# Reading the interface of a minibinder for Immunity protein 50

The target is Immunity protein 50 of a Streptomyces polymorphic toxin system, or possibly one domain of it: MSVALVEDISDDTYVLDLLTITLTPALPWLGHQVRCEMDGHLKETVDLTLVTCHVIMKFGPVKMLDRWYRLPDLLARMGASMPRDLNPPAGPWKQAWILQLPEAVPVAEHQIRVRARTGDGKNFFALDIPMNFNRRFHPSRANGGGGSRMFQSPRCRVP

The starting design is a 65-residue minibinder with three helices: VDLDESPKEKLALKNMKEAIYAIYAKEGTGKSPQQIFAEEMRRLFKFLGLSDKEYDEGMELFNSL

Predicted complex (target, then binder):
């Protein structure tokens, strides 16, 4: 089972034909890293330096975030770098990022939606990420001693 | 920061706030649940690159309900 929290909401007109998206761990922890791997097929060459991402985050019924980020800036905020191949050609495309999650978010259900666009305005991909941070009480039961609980985010965690 | 305008969404926000505050009240930190929530929101907004103005506007909306 390689996909737990992320749904591909792209349609068949999008430049990325996404086959899989995988989070490792499947249930990410605040203040820790998550590996995000996208595997798919590009219909055309994409200049990744020009990609923009529209990020909408809802906190229950409240839209907390409605902002455009340039891909390099968004990755940098998440502690990641741009890929080595900045202009992947049409064809198979696999890309992974190690993303740093924030140490604290309010305990609540979050709905995150990301819509990426190419530099010439075509739809690149779109993802829907329902995230329930009420899980700050669940991780302690899962492994009994790991100390990987969500409300440990103010403490320094092993990087 | 926007709230969906339906009465159902407003009730959902109120119920969510009560649940969040009840969780924070159990932590025994010496801070009110409202203080804890505001601090976590400010850290999240900073992480996302949102301005102090955007934070203030969002918290004003959230606290109005």

The site is largely nonpolar. One stretch of the target presents Met57, Phe59, Val62, Met64 and Leu65 on strands, with Pro61 in a connecting loop. Another runs from Leu101 into a loop spanning Pro102 to Ala108, and arginines lie around the rim. The binder covers this surface mainly with its first two helices, while its N-terminus lies beside the target's Lys63 and Met64.

All structures and binding outcomes here come from computation, not experiment. Each variant is made from the best design so far, the incumbent, and compared with it.

## 1. V1I

Is V1I predicted to raise, lower or preserve binding? It preserves it, so the starting design stays. The binder's first residue rests against the target's Met64 as either valine or isoleucine. Both are branched and nonpolar, and the extra carbon finds no new partner.

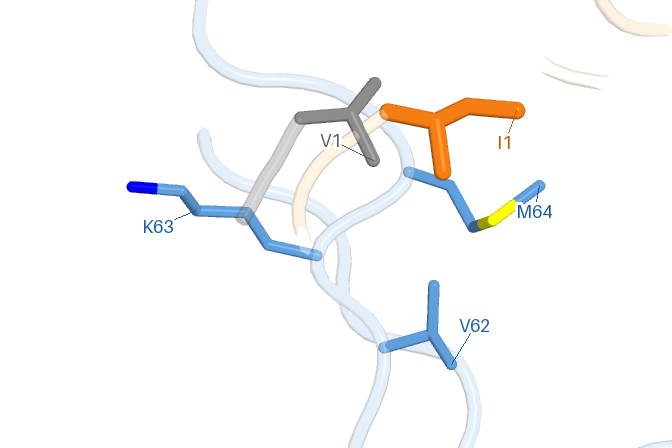
V1I beside target Val62, Lys63 and Met64, with the old side chain in gray, the new one in orange and the target's residues in blue. Each close-up shows one of several predicted models, with close polar atoms joined by dashes; the text goes by what most predictions agree on, which may be fewer bonds.

## 2. G58F

Would G58F be a stronger or a weaker candidate for binding? Stronger, the prediction says, and it becomes the incumbent. Gly58, in the binder's third helix, has no side chain and makes no steady contact. Phenylalanine reaches the target's Phe59, Val62 and Met64, so the ring probably fills an empty space over nonpolar surface. The binder's Leu3 and Leu13 also gain contacts, with target Val62 and Phe59 respectively, while its Leu48 leaves target Leu65.

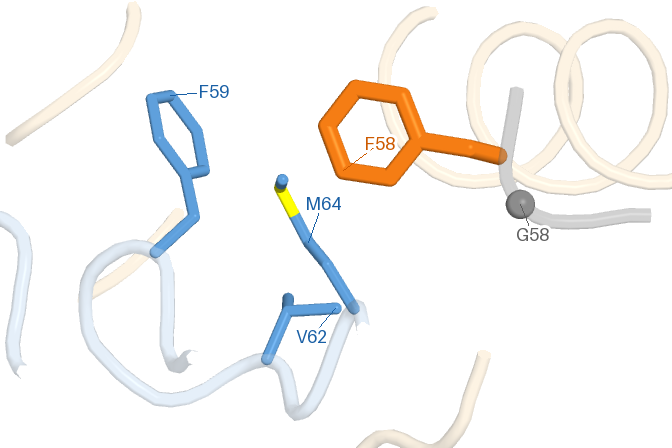
G58F with target Phe59, Val62 and Met64.

## 3. M41H

If M41H were built, would it beat the incumbent? Probably not; it is predicted to fall far short. Met41, in the binder's second helix, touches the target's Phe59, Met64 and Pro106, bridging both stretches of the site. Histidine loses Met64, and the binder's Phe37 slips off target Pro106. A rigid, polar ring seems a poor substitute for a flexible, oily chain here.

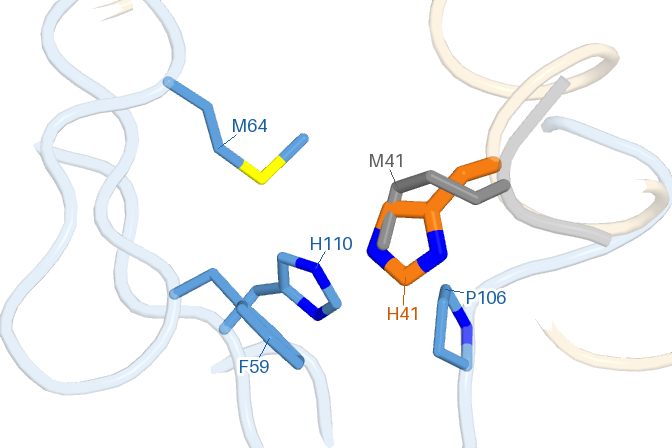
M41H among target Phe59, Met64, Pro106 and His110.

## 4. L50Y

Does L50Y enhance binding? Yes, predicted binding improves, and the substitution is kept. Leu50, in the loop between the binder's second and third helices, leans on the target's Leu65. Tyrosine instead lies against target Met64 and hydrogen-bonds to its backbone. Pairing a nonpolar contact with a directional bond plausibly explains the gain, even though the binder's Leu13 loses touch with target Phe59.

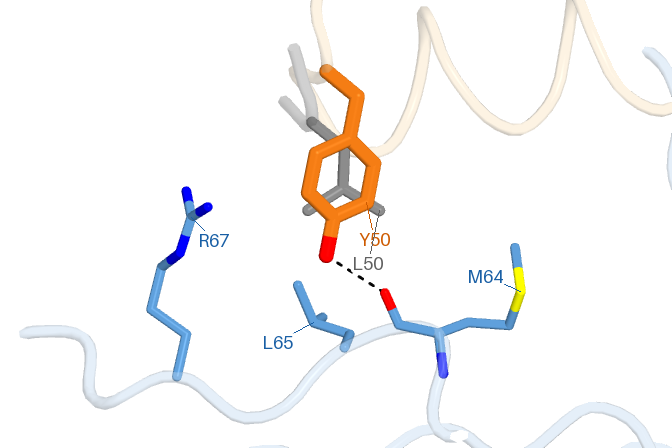
L50Y near target Met64, Leu65 and Arg67.

## 5. I20W

Does I20W hurt binding? Yes, it hurts predicted binding badly. Ile20, in the binder's first helix, meets the target's Phe59, Val107 and Ala108. Tryptophan keeps these partners and adds a hydrogen bond to the Val107 backbone. However, the binder's Phe37 loses target Phe59, and its Glu40 loses target Val105 and Pro106. The bulky ring may wedge the second helix away, costing more than the new bond earns.

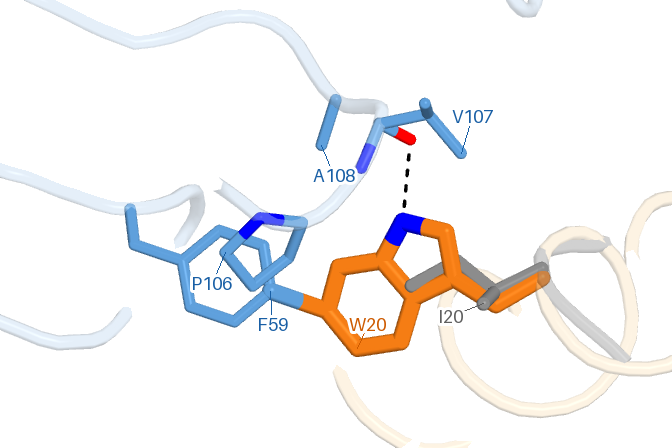
I20W with target Phe59, Pro106, Val107 and Ala108, the old binder laid onto the new pose.

## 6. L13K

Does L13K raise, lower or preserve predicted binding? It lowers it sharply. Leu13, in the binder's first helix, covers the target's Pro61 and Val62, whereas lysine holds only Pro61. The whole pose shifts: the binder's Leu44 and Leu48 pick up contacts, but its N-terminus loses its hold on target Pro61, Lys63 and Met64. A likely cause is the cost of drawing a charge out of water onto a nonpolar patch.

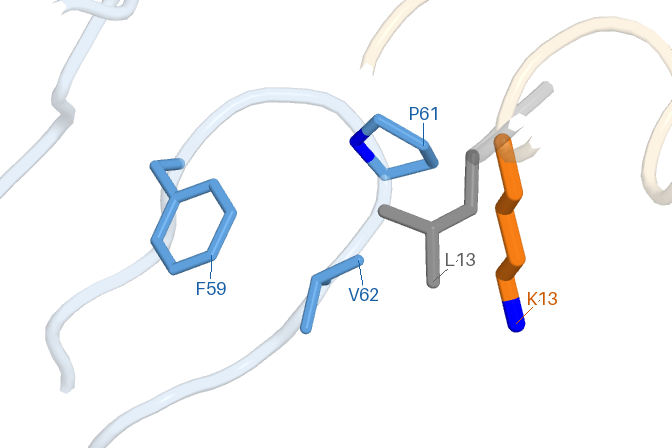
L13K beside target Phe59, Pro61 and Val62.

## 7. A12G

Would A12G make a stronger or a weaker candidate? Weaker, by prediction. Ala12, in the binder's first helix, only grazes the target's Pro61, and glycine makes no lasting contact. The binder's Glu40 also loses target Val105. So little changes directly that part of the cost may come from glycine's tendency to loosen a helix.

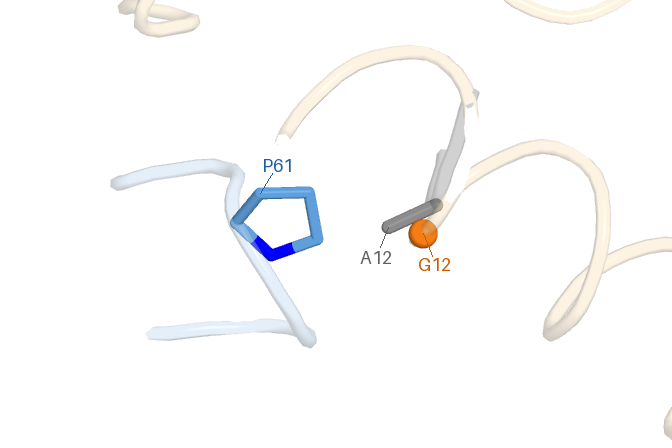
A12G next to target Pro61.

## 8. Y50L/E57D

Assuming Y50L/E57D were built, would it outdo the incumbent? Probably not; it is expected to fall short. Returning binder position 50 to leucine trades the contact and hydrogen bond with target Met64 for contact with target Leu65. Backbone hydrogen bonds from the binder's Leu48 and Gly49 to the target's Tyr69 and Arg67 return, apparently without making up the difference.

Position 57, in the binder's third helix, has no steady partner as either acid. The earlier L50Y result points to the lost tyrosine, though aspartate, a poorer helix former than glutamate, could contribute.

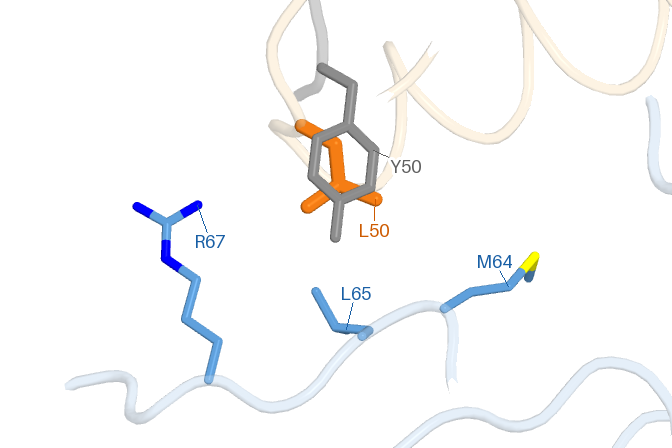
Y50L with target Met64, Leu65 and Arg67.

## 9. Y50F

Does Y50F improve binding to the target? No, it reduces predicted binding. Phenylalanine keeps a ring against the target's Met64 and also reaches its Leu65, but cannot form the hydrogen bond to the Met64 backbone. The binder's Glu40 loses target Val105 as well. Since only the hydroxyl is removed, this variant suggests that the hydrogen bond is an important part of tyrosine's advantage.

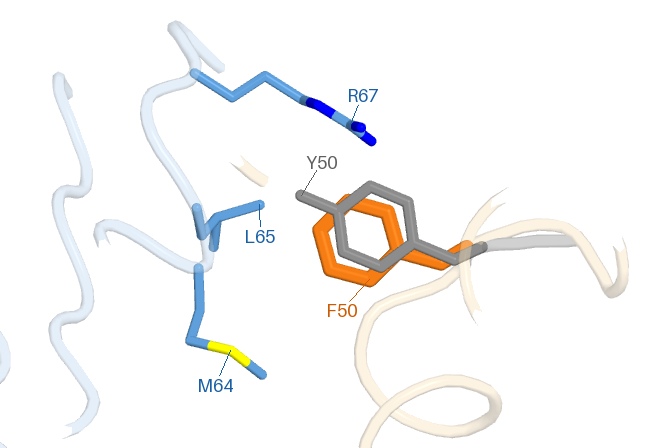
Y50F alongside target Met64, Leu65 and Arg67.

## 10. L13F

Does L13F harm binding? Yes, the computed loss is large. Phenylalanine touches the target's Pro61 and Val62 just as leucine does, but the binder's Phe58 loses target Val62 and its Glu40 loses target Val105. The ring may crowd its neighbors, although these changes seem small for such a drop. With lysine also faring poorly, binder position 13 appears sensitive to both shape and polarity.

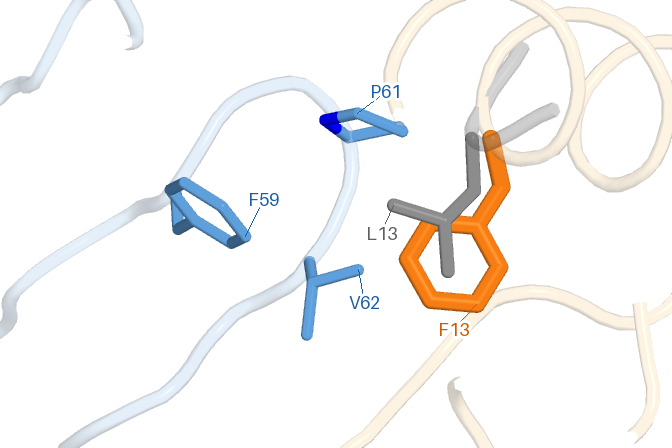
L13F with target Phe59, Pro61 and Val62.

## 11. F45M

Is F45M expected to raise, lower or preserve binding? It preserves it, and the incumbent keeps Phe45. This second-helix position contacts the target's Met64 with either side chain, so an aromatic ring seems optional. Elsewhere, the binder's Leu44 gains target Pro106, while its Glu27 loses a salt bridge to target Arg135.

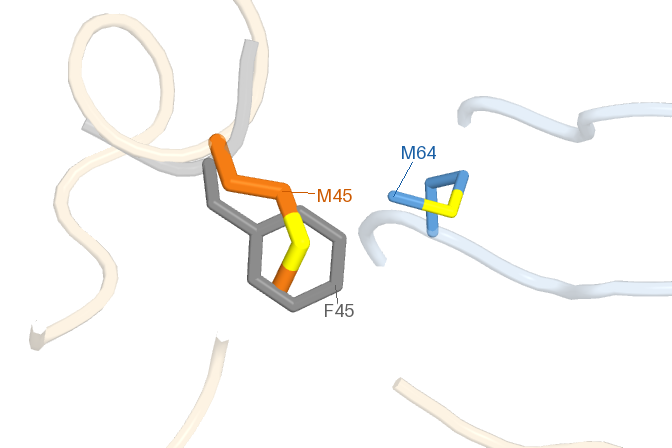
F45M beside target Met64.

## 12. E5L/R43V

Would E5L/R43V be a stronger or a weaker candidate? Stronger, the model suggests, and both substitutions carry forward. Glu5, in the binder's N-terminal loop, has no steady contact, whereas leucine brushes the target's Pro61 and Val62. In the second helix, Arg43 touches target Ala104, and valine adds target Glu103. The binder's Leu13 regains target Phe59 as its Leu3 leaves target Pro61.

Both substitutions replace a charge with a nonpolar group at the edge of the site, which may extend the buried surface. Neither is tested alone, so the credit cannot be divided.

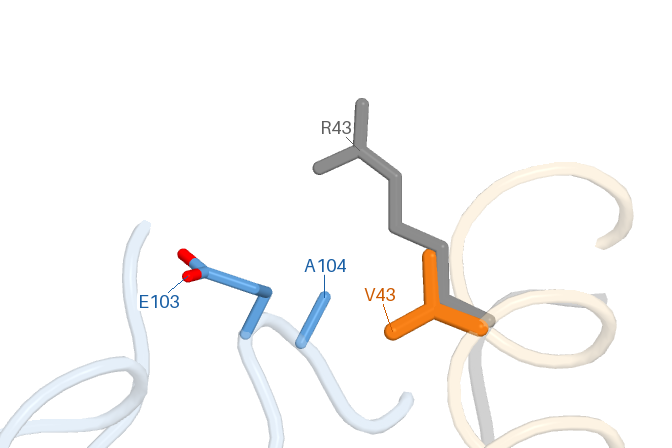
R43V with target Glu103 and Ala104.

## 13. E27L

If E27L were made, would it bind better than the incumbent? Probably not; they are predicted to be even, and Glu27 stays. This glutamate in the binder's first helix lies against the target's Arg135 and forms a salt bridge with it. Leucine scarcely reaches the arginine, and the binder's Ile20 loses target Ala108. The salt bridge seems to add little, as is common where water competes for both charges.

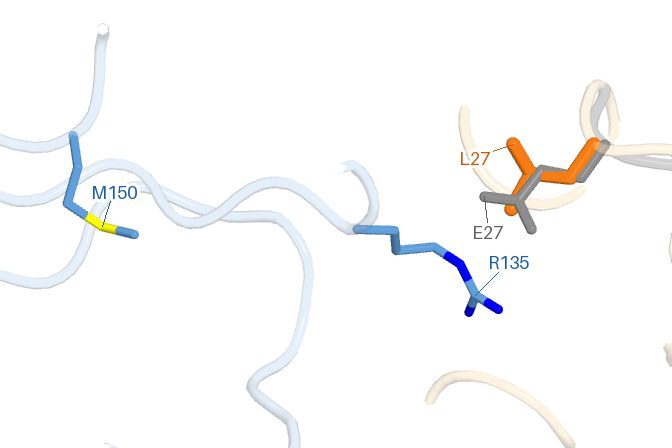
E27L near target Arg135 and Met150.

## 14. F47Y

Does F47Y enhance binding? No, predicted binding is about the same, and the incumbent stands. Phe47, late in the binder's second helix, nestles among the target's Met78, Gln100, Leu101 and Pro102. Tyrosine keeps the last two and hydrogen-bonds to the Gln100 backbone, but gives up close packing with Met78 and Gln100. The gain and loss may simply cancel.

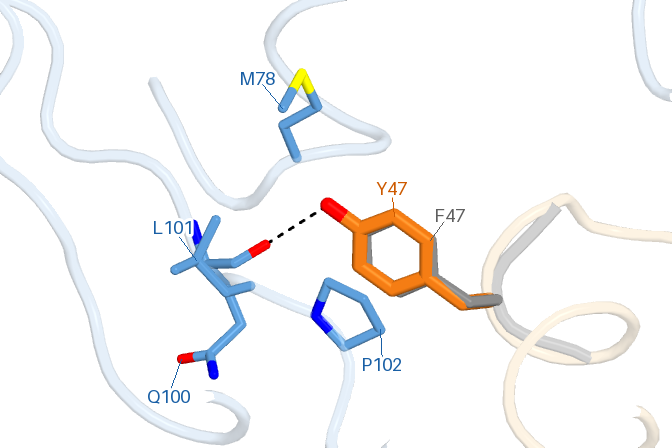
F47Y among target Met78, Gln100, Leu101 and Pro102.

## 15. I20F/M41P

Does I20F/M41P hurt binding? Yes, severely, according to the prediction. In the incumbent, Ile20 contacts the target's Phe59 and Ala108, and Met41 contacts the target's Phe59 and Pro106. The variant cannot be placed reliably on the target, so its contacts are unknown. Proline may disrupt the second helix, and phenylalanine may crowd the interface as tryptophan seems to, but their effects cannot be separated.

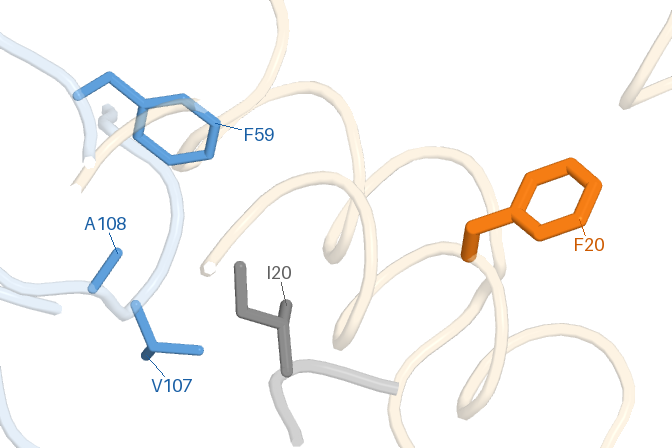
I20F with target Phe59, Val107 and Ala108, the variant laid onto the earlier design's pose.

## 16. V1G

Does V1G raise, lower or preserve modelled binding? It lowers it greatly. Glycine loses the contact that the binder's Val1 makes with target Met64, and the backbone hydrogen bond between binder Asp2 and target Lys63 goes too. The binder's Glu27 also stops resting against target Arg135, though its Leu5 settles onto target Val62. Since isoleucine is tolerated here, a nonpolar side chain probably pins the N-terminus beside the target's strand.

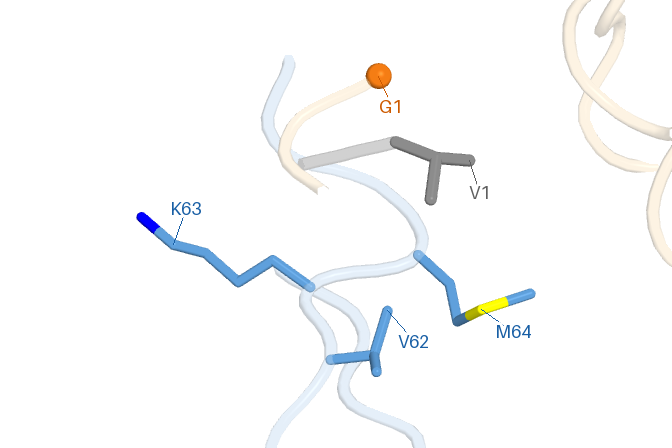
V1G beside target Val62, Lys63 and Met64.

## 17. E9I

Would E9I be a stronger or a weaker binder? Weaker, it is predicted. Both side chains at this first-helix position touch the target's Pro61. With isoleucine, however, the binder's Asp2 loses its backbone bond to target Lys63, its Phe58 trades target Val62 for Met64, and its Glu27 eases away from target Arg135. The branched side chain may disturb the seating of the nearby N-terminus.

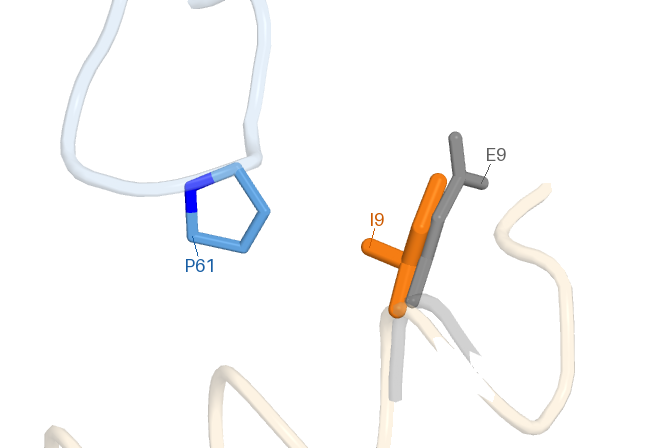
E9I next to target Pro61.

## 18. V43W

Assuming V43W were built, would it beat the incumbent? Probably not; the two are expected to tie, so Val43 remains. Despite its size, tryptophan touches the same target residues as valine, Glu103 and Ala104. This edge of the binder's second helix likely lets extra bulk point into solvent.

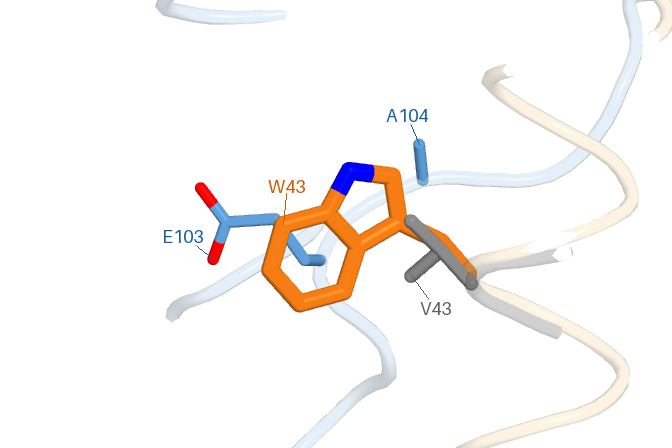
V43W with target Glu103 and Ala104.

## 19. A12I

Does A12I strengthen binding? No, computed binding is essentially unaltered, and Ala12 is retained. Isoleucine turns a glancing touch on the target's Pro61 into a fuller contact, with no evident benefit. Taken with A12G, this suggests that having a side chain at this helical position matters more than its size.

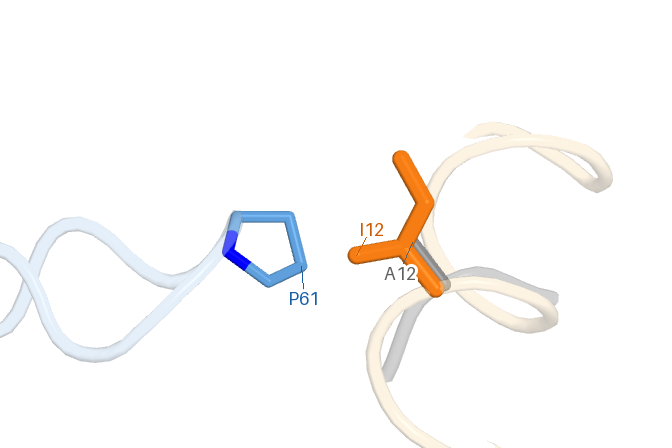
A12I beside target Pro61.

## What this target wants

The best design overall is variant 12, which carries E5L/R43V/L50Y/G58F relative to the start: VDLDLSPKEKLALKNMKEAIYAIYAKEGTGKSPQQIFAEEMRVLFKFLGYSDKEYDEFMELFNSL

It is predicted to bind far better than the starting design, and its interface is modelled with confidence.

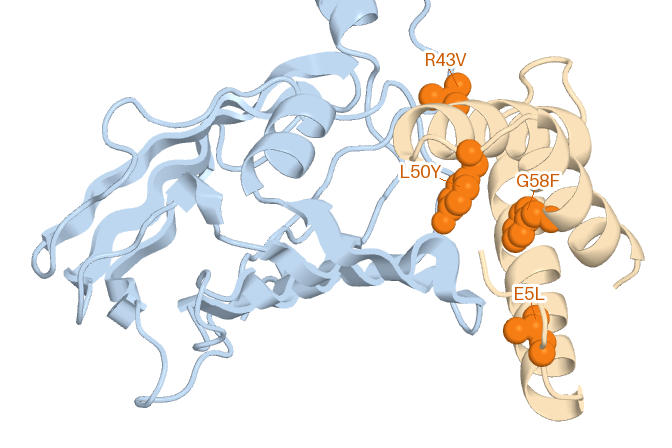
The whole final complex, with the target in pale blue, the binder in pale orange and the side chains that differ from the start as orange spheres.

The predictions favor a closely fitted nonpolar surface around the target's Phe59, supplied by the binder's Leu13, Met16, Ile20, Phe37, Met41, Phe58 and Phe62. At position 58, phenylalanine is plainly preferred to glycine. The binder's Leu44, Phe47 and Leu48 extend this surface toward target Met57 and Leu101.

They also favor hydrogen bonds to the target's backbone, from binder Tyr50 to target Met64 and from binder Asp2 to target Lys63, the latter apparently supported by valine or isoleucine at position 1. The binder's Tyr24 makes a similar bond to target Val107, though it is never varied. Leu5 and Val43 help as a pair, and there is some freedom at binder positions 12, 27, 43, 45 and 47.

In the binder, the predictions argue against lysine or phenylalanine at 13, tryptophan at 20, histidine at 41, the I20F/M41P pair, isoleucine at 9 and glycine at 1 or 12. They favor adding nonpolar bulk where there is room for it, while keeping the shapes of side chains that already fit.